# A nanobody against a MADS-box domain

Our target is a vertebrate MADS-box domain-containing protein, from a family of transcription factors. The site is a short helix, the loop that follows it, and a neighbouring patch of strand.

Here is the target: MGRKKIQISRIVDQRNRQVTFTKRKFGLMKKAYELSVLCDCEIALIIFNSTNRLFQYASTDMDKVLLKYTEYSEPHESRTNTDILEVERFHQLSFEFLRL

And here is the starting nanobody: QVQLQESGGGLVQPGGSLRLSCAASGRTDNIIHMSWFRQAPGKEREFVAVAYPLIGKTFYADSVQGRFTVSRDDAKNTVYLQMNSLKPEDTAVYYCAIPRGSSSGYAYTYWGQGTQVTVSA

Backbone model:
């Protein structure tokens, strides 16, 4: 961690965007693997890239995880990009407040 | 907010067919999938069928595999369940359901009111 802070916005250069996608997709799948093993949970990731090509990861089997998701009927946490940005804004404001 | 309404249930003889519909209304943009469940008297609600068209996957409960077919009409925000070769054990109230995220970071399962299917001589 402790790496350079970058601004999260759309990468304009198509070559750089593709390189970044490949690296971050692998890193995401590796983190999903680590979470599934360390915390004994089932994970599925479904990724459509900017040209609608599908990439996926499943800790066990994609069909099994999707079926389990479909049968699940209880309220549960659900996050979107908007939710993530609002949490980050709240943490930043709270951090600034605490420094005062 | 989304509302789901099932229709097409009824009384049918063994070996017969029925086609159920589930129409979605209200905030229906970005409906990705709707699933079918059923509940027989004295039993827990059980999964029947779902289609995930964008990834080309369709799932059926073992008890209905080969007899039931799910399809959808995106223009009408409607999902169908074609039920063929019906058996008395298919008798149940059939529900459609849709999981839906909310702006509060929480997802719900929205259920329809159900439509009764009865298979008997």
């Amino acid at each position: 961690m402790g790496r350079k802070k970058i601004q999260i916005s759309r990468i304009v250069d198509q070559r750089n965007r593709q390189v970044t996608f490949t690296k971050r997709k692998f890193g995401l799948m590796k983190k999903a693997y680590e979470l599934s093993v360390l915390c004994d949970c089932e994970i599925a990731l479904i990724i459509f890239n900017s040209t609608n090509r599908l990439f996926q990861y499943a800790s066990t089997d994609m069909d099994k995880v999707l079926l389990k998701y479909t049968e699940y009927s209880e309220p549960h946490e659900s996050r979107t990009n908007t939710d993530i940005l609002e949490v980050e804004r709240f943490h930043q404001l709270s951090f600034e407040f605490l420094r005062l | 907010q989304v509302q789901l309404q099932e229709s097409g249930g009824g009384l049918v003889q063994p070996g017969g067919s029925l086609r159920l519909s589930c129409a979605a209304s209200g905030r229906t943009d970005n409906i990705i999938h709707m699933s079918w469940f059923r509940q027989a008297p004295g039993k827990e609600r059980e999964f029947v069928a779902v289609a995930y068209p964008l990834i080309g996957k369709t799932f059926y409960a073992d008890s209905v595999q080969g007899r039931f077919t799910v399809s959808r009409d995106d223009a009408k925000n409607t999902v169908y369940l074609q039920m063929n070769s019906l058996k008395p054990e298919d008798t149940a109230v059939y529900y459609c359901a849709i999981p839906r995220g909310s702006s509060s970071g929480y997802a719900y399962t929205y259920w329809g009111q159900g439509t009764q299917v009865t298979v008997s001589a």

Both chains are numbered sequentially, without an antibody scheme, and every edit is on the nanobody. Nothing here is measured in a lab: the structures are predicted, and each outcome comes from a model's score for the interface.

## CDR3 and the target's loop

Our first candidate combines Tyr52Trp and Tyr106Arg. In CDR2, Tyr52 hydrogen-bonds to Thr70 on the target's helix; in CDR3, Tyr106 lies against the target's loop at Pro75, His76 and Glu77. Predicted binding is weaker than at the start. The model cannot place the nanobody confidently, so we have no new contacts to read.

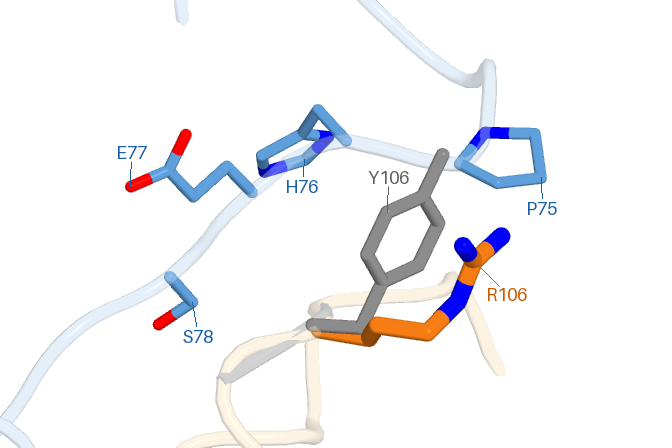
Tyr106Arg beside target Pro75 to Ser78, with the old side chain gray, the new one orange and the target blue. Throughout, dashed lines are the polar contacts of just the one model drawn; the discussion ignores those that don't recur across predictions.

Next, Ser103Gly removes a side chain that grazes target Asp83, and Tyr106Gly removes the ring from the loop. This ranks worse, with no reliable pose. Glycines offer little packing surface and may loosen CDR3.

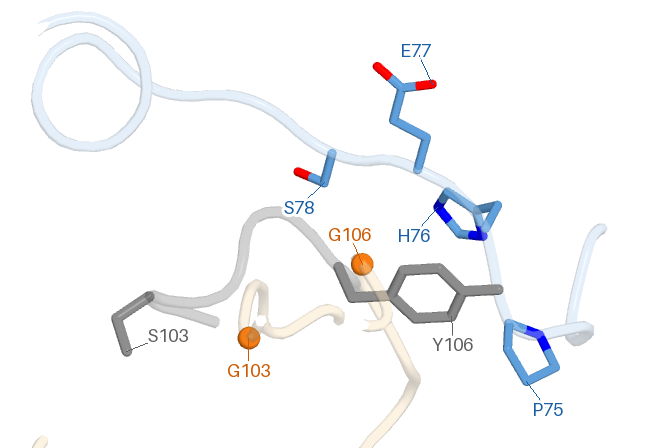
Tyr106Gly and Ser103Gly, with target Pro75 to Ser78.

## CDR2, the helix and the strand

Now take Tyr52Pro, Ile55Ser and Phe59Pro. Tyr52 bonds to target Thr70, Ile55 covers target Ile46, Phe48 and Leu54, and Phe59 rests on target Asp63, Leu66 and Leu67. The candidate is inferior by the score, and its placement is uncertain. Plausibly it gives up too much hydrophobic surface, while the prolines strain the backbone.

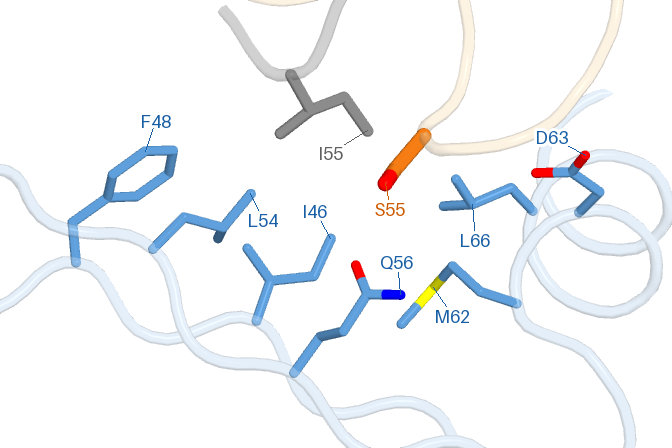
Ile55Ser, laid onto the earlier design's pose, near target Ile46, Phe48 and Leu54.

Tyr52Trp and Tyr106Arg return, replacing the partners of the target's Thr70 and loop, alongside Pro53Val at a position with no steady contact. The trio ranks worse than the start. With no dependable pose, we cannot tell what the valine contributes.

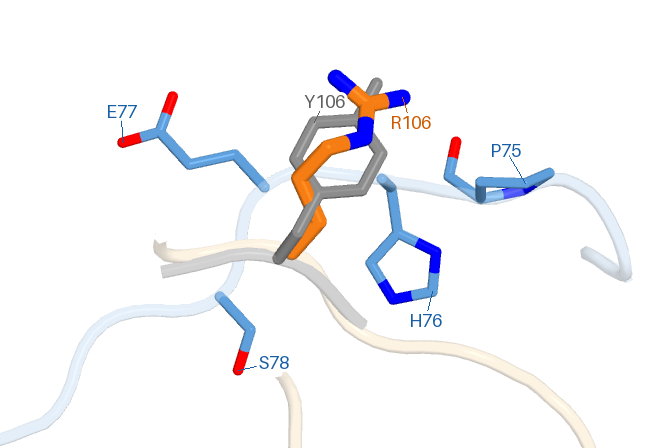
Tyr106Arg against target Pro75, His76, Glu77 and Ser78.

What about Tyr52Trp with Phe59Asn? Both old rings face the target's helix, one at Thr70, the other at Asp63, Leu66 and Leu67. Predicted binding weakens, and the docking is unresolved. A small polar amide is probably a poor cover for leucines, though the tryptophan may share the blame.

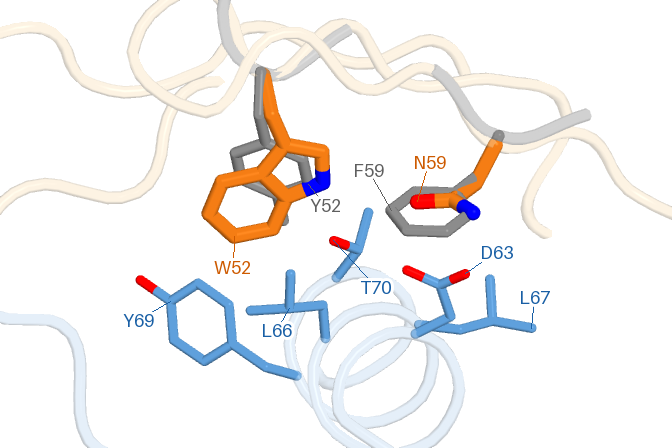
Tyr52Trp and Phe59Asn along the target's helix, from Asp63 to Thr70.

## Around the target's Tyr69

In CDR3, Pro99 only brushes target Tyr69, and Gly101 target Ser78. We try Pro99Phe with Gly101Glu. By the score this is inferior, and no convincing complex emerges. Perhaps the larger side chains lack room.

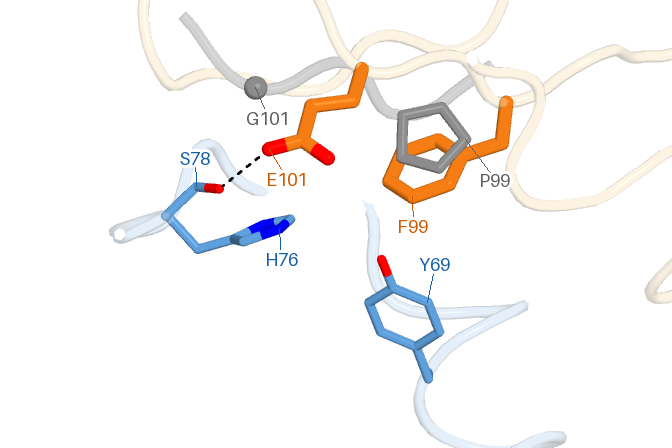
Pro99Phe and Gly101Glu near target Tyr69, His76 and Ser78.

The same lightly touching positions now receive Pro99Asn and Gly101Pro. This candidate ranks far better and becomes the best design so far. Asn99 packs against target Tyr69 and hydrogen-bonds to it, while Pro101 still only skims Ser78. The nanobody's Ile32 gains Tyr69, and its His33 and Phe37 gain Thr70, though its Ile55 leaves target Leu54 and its Lys57 stops packing on Asp63. The amide may anchor CDR3 while the proline stiffens it, but we cannot divide the credit.

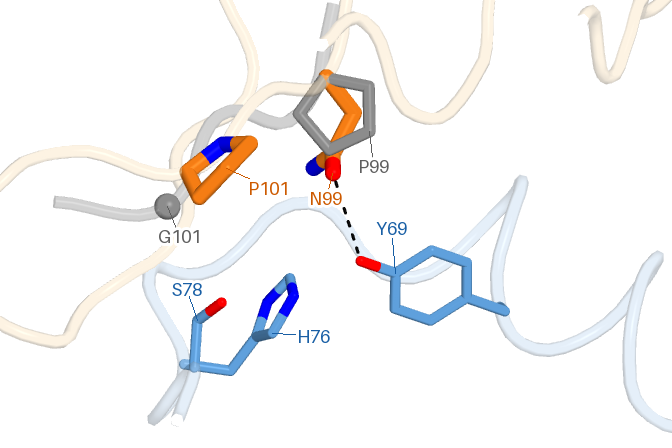
Pro99Asn and Gly101Pro near target Tyr69, His76 and Ser78.

On that design we make Leu54Asp, Phe59Tyr and Asn99Gln. The nanobody's Leu54 touches target Phe48, Phe59 covers the start of the helical site, and Asn99 bonds to target Tyr69. Predicted binding is far weaker, with no trustworthy pose. A charge beside a hydrophobic patch could be costly, as could the added hydroxyl or the longer amide.

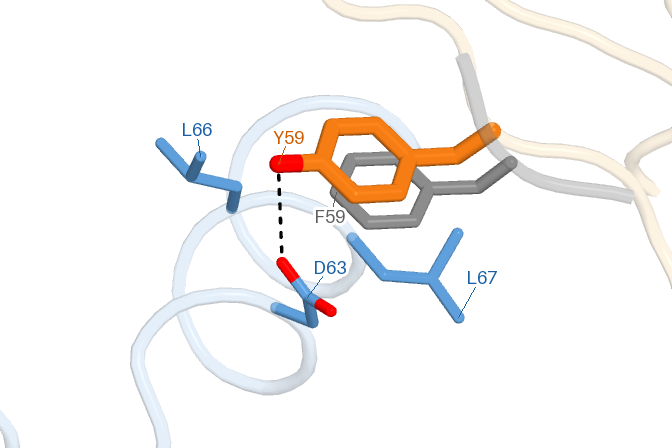
Phe59Tyr beside target Asp63, Leu66 and Leu67.

Then come Tyr52Trp and Pro101Leu. By now Tyr52 packs against target Leu66 and Tyr69, and bonds to Thr70 and the helix backbone; Pro101 grazes target Ser78. The pair ranks far worse, and the model settles on no arrangement. Losing the tyrosine's hydroxyl, the proline's rigidity, or both could explain it.

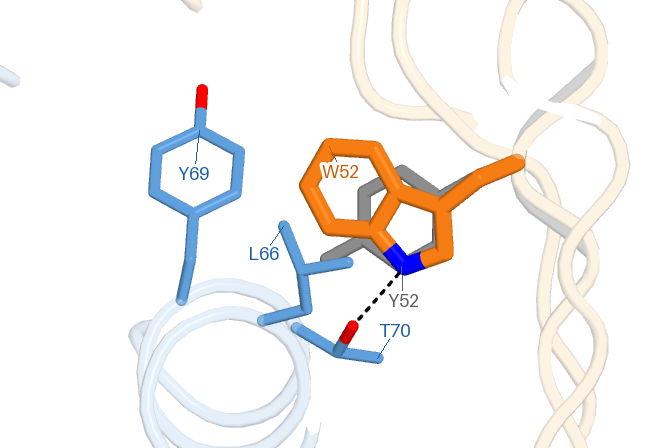
Tyr52Trp among target Leu66, Tyr69 and Thr70.

## Where the helix meets the loop

Consider Ala107Pro, Tyr108Met and Thr109Ile. Ala107 pairs backbone to backbone with target His76, Tyr108 rests on target Pro75, and Thr109 lightly touches target Tyr72 and Ser73. Predicted binding is weaker. Pro107 merely brushes target Tyr69 and Ser78, and the other new residues make no steady contact. The nanobody's Tyr106 picks up Ser78 and Thr80, and its Ile55 regains target Leu54, but several contacts with the helix go. Proline has no backbone NH to donate, which probably helps undo the pairing.

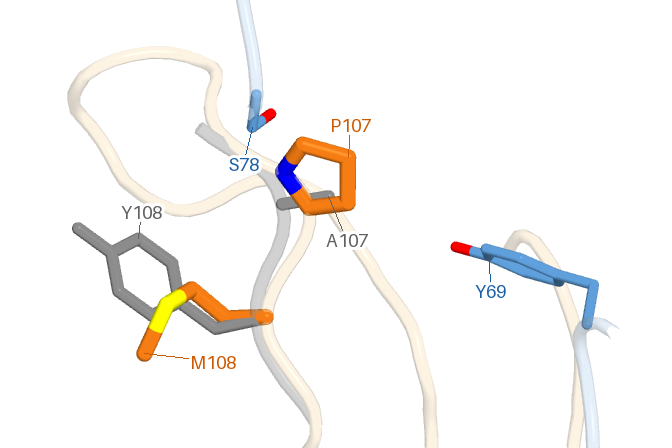
Ala107Pro and Tyr108Met near target Tyr69 and Ser78, with the old binder laid onto the new pose.

Ile32Pro and Val50Leu change residues that sit against target Tyr69 and Thr70, respectively. The result is far inferior by the score and cannot be positioned with confidence. Proline may distort CDR1, or leucine may crowd the helix.

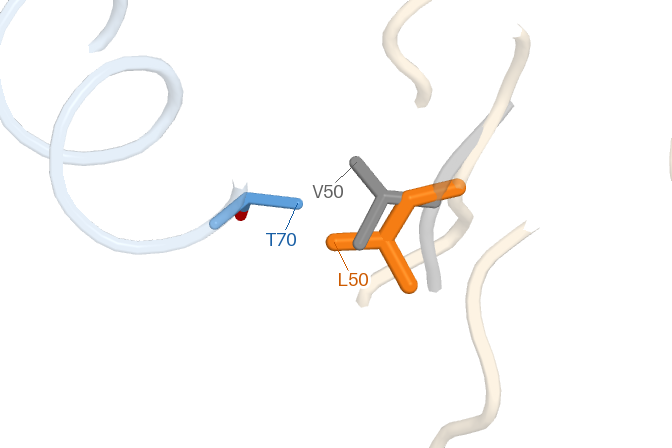
Val50Leu next to target Thr70.

Now we pair Leu54Ile, at the contact with target Phe48, with Thr109Lys, where threonine scarcely reaches target Tyr72 and Ser73. Predicted binding is stronger, and both edits carry forward. Ile54 only grazes Phe48, but Lys109 hydrogen-bonds to the backbone of Thr70 and Tyr72, and both bonds to and packs against Ser73. A helix's end exposes carbonyl oxygens that suit a long, positive side chain, so lysine is the likelier contributor, although it is not tested alone.

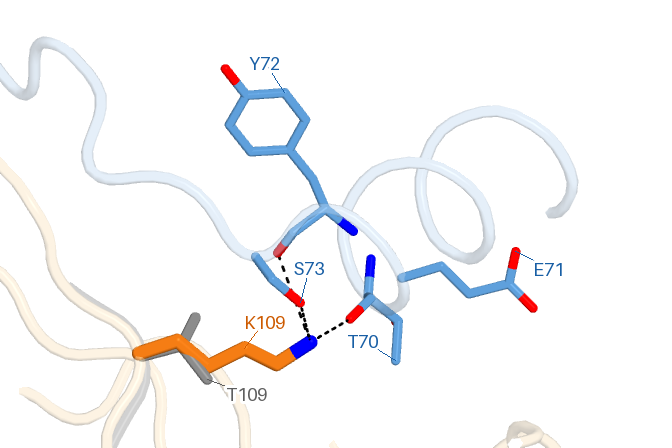
Thr109Lys with target Thr70 to Ser73.

From there, Ile54Ala trims the light contact with target Phe48, and Tyr106Arg replaces the ring lying along target Pro75 to Glu77. This ranks far worse. Ala54 still grazes Phe48. Arg106 touches Pro75 and His76 and bonds to Pro75's backbone, but loses Glu77 despite their opposite charges. The nanobody's Phe37 also loses Thr70, and its Lys109 the bond to Ser73. Every candidate lacking Tyr106 has fared worse, suggesting that this loop prefers a flat ring, though other edits always came along.

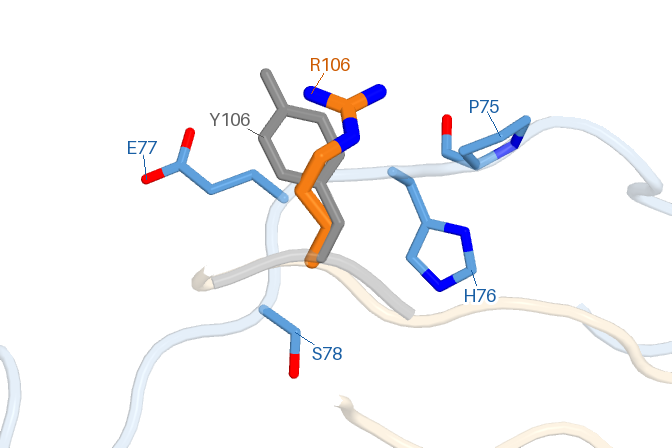
Tyr106Arg along the target's loop, from Pro75 to Ser78.

## The helix and its flanks

We combine Tyr52Trp, at the residue bonded to the target's helix, with Tyr108Leu, at the ring on target Pro75. Predicted binding is much weaker. Trp52 still packs against Leu66 and Tyr69 but makes none of the tyrosine's hydrogen bonds, while Leu108 keeps Pro75. Again the nanobody's Phe37 loses Thr70, and its Lys109 the bond to Ser73. The missing hydroxyl is a reasonable suspect, consistent with every candidate that replaces Tyr52.

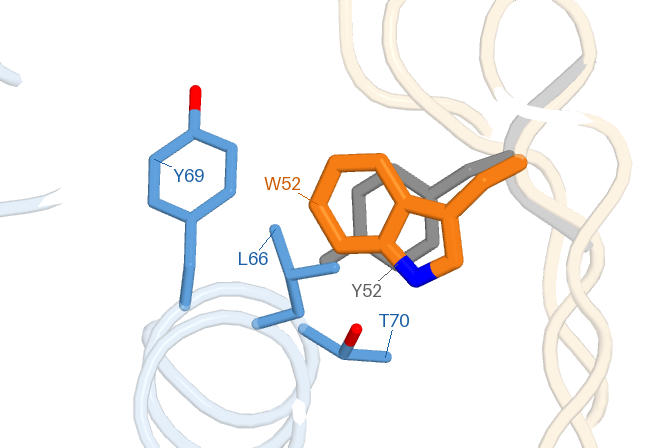
Tyr52Trp facing target Leu66, Tyr69 and Thr70.

Next are Ser35Phe, Ile54Met and Ile55Leu. Ser35 just reaches target Thr70, Ile54 just reaches target Phe48, and Ile55 covers target Ile46 and Phe48. The score finds this far inferior. Yet each new residue makes more contact: Phe35 with Thr70, Met54 with Phe48, and Leu55 additionally with target Leu54 and Leu66. The nanobody's Lys57 gains Leu66 too. Meanwhile its Ile32 and His33 lose their hold on the helix, so the added bulk may push CDR1 away.

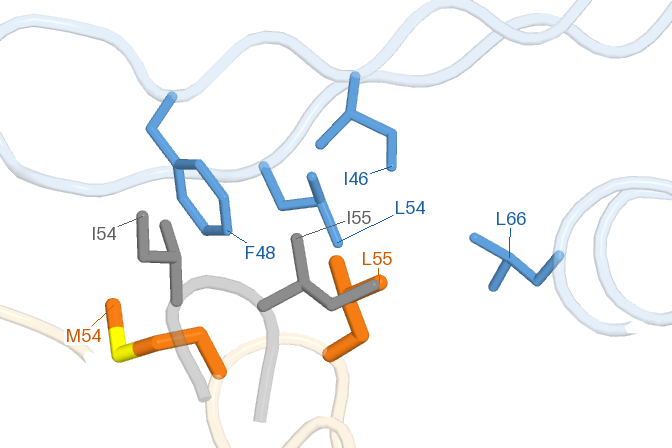
Ile55Leu and Ile54Met near target Ile46, Phe48, Leu54 and Leu66.

Val50Gln changes a residue packed against target Thr70, and Gly105Tyr one whose backbone bonds to that of target Ser78. The candidate ranks far worse, with no credible pose. Glutamine may fit poorly in a snug spot, and the backbone pairing may need glycine's flexibility.

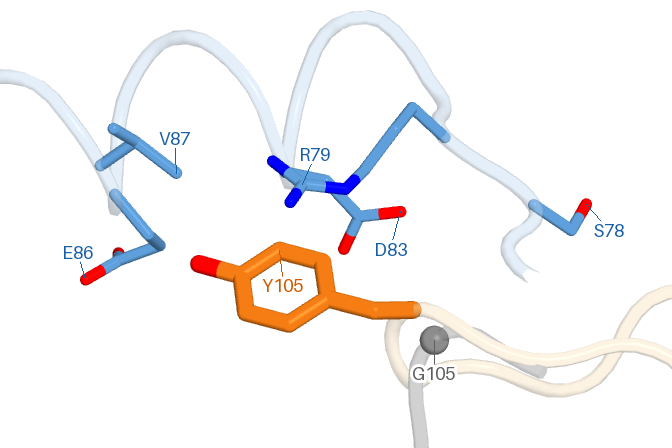
Gly105Tyr near target Ser78, Arg79 and Asp83.

Take His33Asn, Phe59Leu and Tyr108Phe. His33 touches target Tyr69 and Thr70, Phe59 target Asp63, Leu66 and Leu67, and Tyr108 target Pro75. Predicted binding is stronger, and the edits stay. Asn33 only brushes its neighbours, Leu59 keeps Asp63 and Leu66, and Phe108 keeps Pro75. The nanobody's Asn99 now packs against Tyr69 without a hydrogen bond; its Tyr52 loses the bond to Thr70's backbone, and its Lys109 the bond to Ser73. These contacts do not explain the gain.

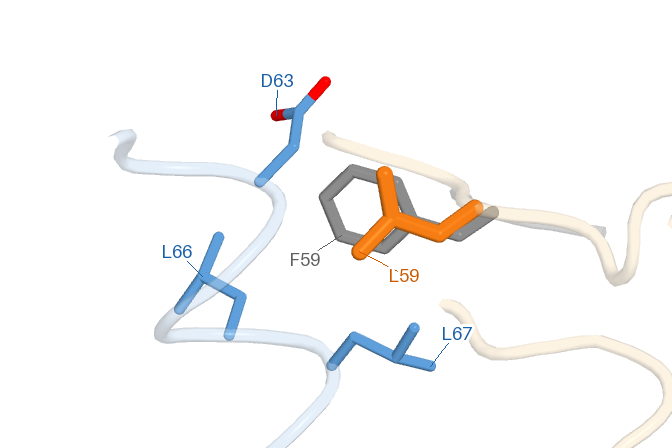
Phe59Leu beside target Asp63, Leu66 and Leu67.

## The whole interface

That last candidate is the best overall, ranking far better than the start, with a confidently predicted interface. It carries His33Asn, Leu54Ile, Phe59Leu, Pro99Asn, Gly101Pro, Tyr108Phe and Thr109Lys.

Its sequence is: QVQLQESGGGLVQPGGSLRLSCAASGRTDNIINMSWFRQAPGKEREFVAVAYPIIGKTLYADSVQGRFTVSRDDAKNTVYLQMNSLKPEDTAVYYCAINRPSSSGYAFKYWGQGTQVTVSA

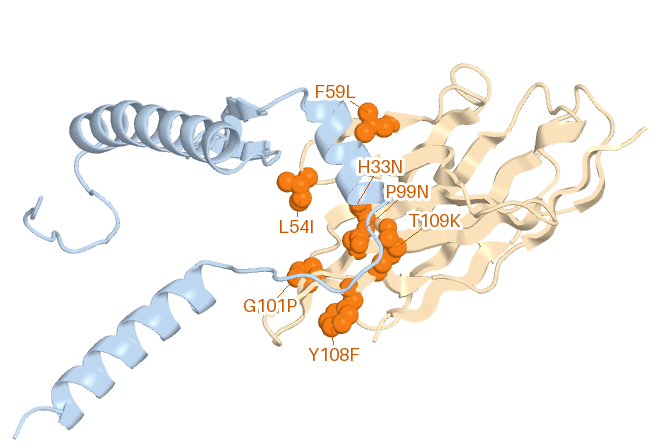
The final complex, with the target pale blue, the nanobody pale orange and the changed side chains as orange spheres.

So what does this target want? Along its helix, the predictions favor hydrophobic cover from the nanobody's Ile32, Phe37, Phe47, Val50 and Leu59, with Tyr52 supplying both a ring and a hydroxyl. The nanobody's Ile55 covers the strand patch, and its Lys57 forms a salt bridge with target Asp63.

In CDR3, they favor a small amide at 99 beside target Tyr69, together with proline at 101. They also favor Gly105 and Ala107 pairing with the target loop's backbone, aromatic rings at 106 and 108, and lysine at 109 reaching the helix's end.

They disfavor candidates that replace Tyr52 or Tyr106, put proline at 107, or add bulk against target Thr70. Because the edits always come in groups, each of these preferences remains an inference.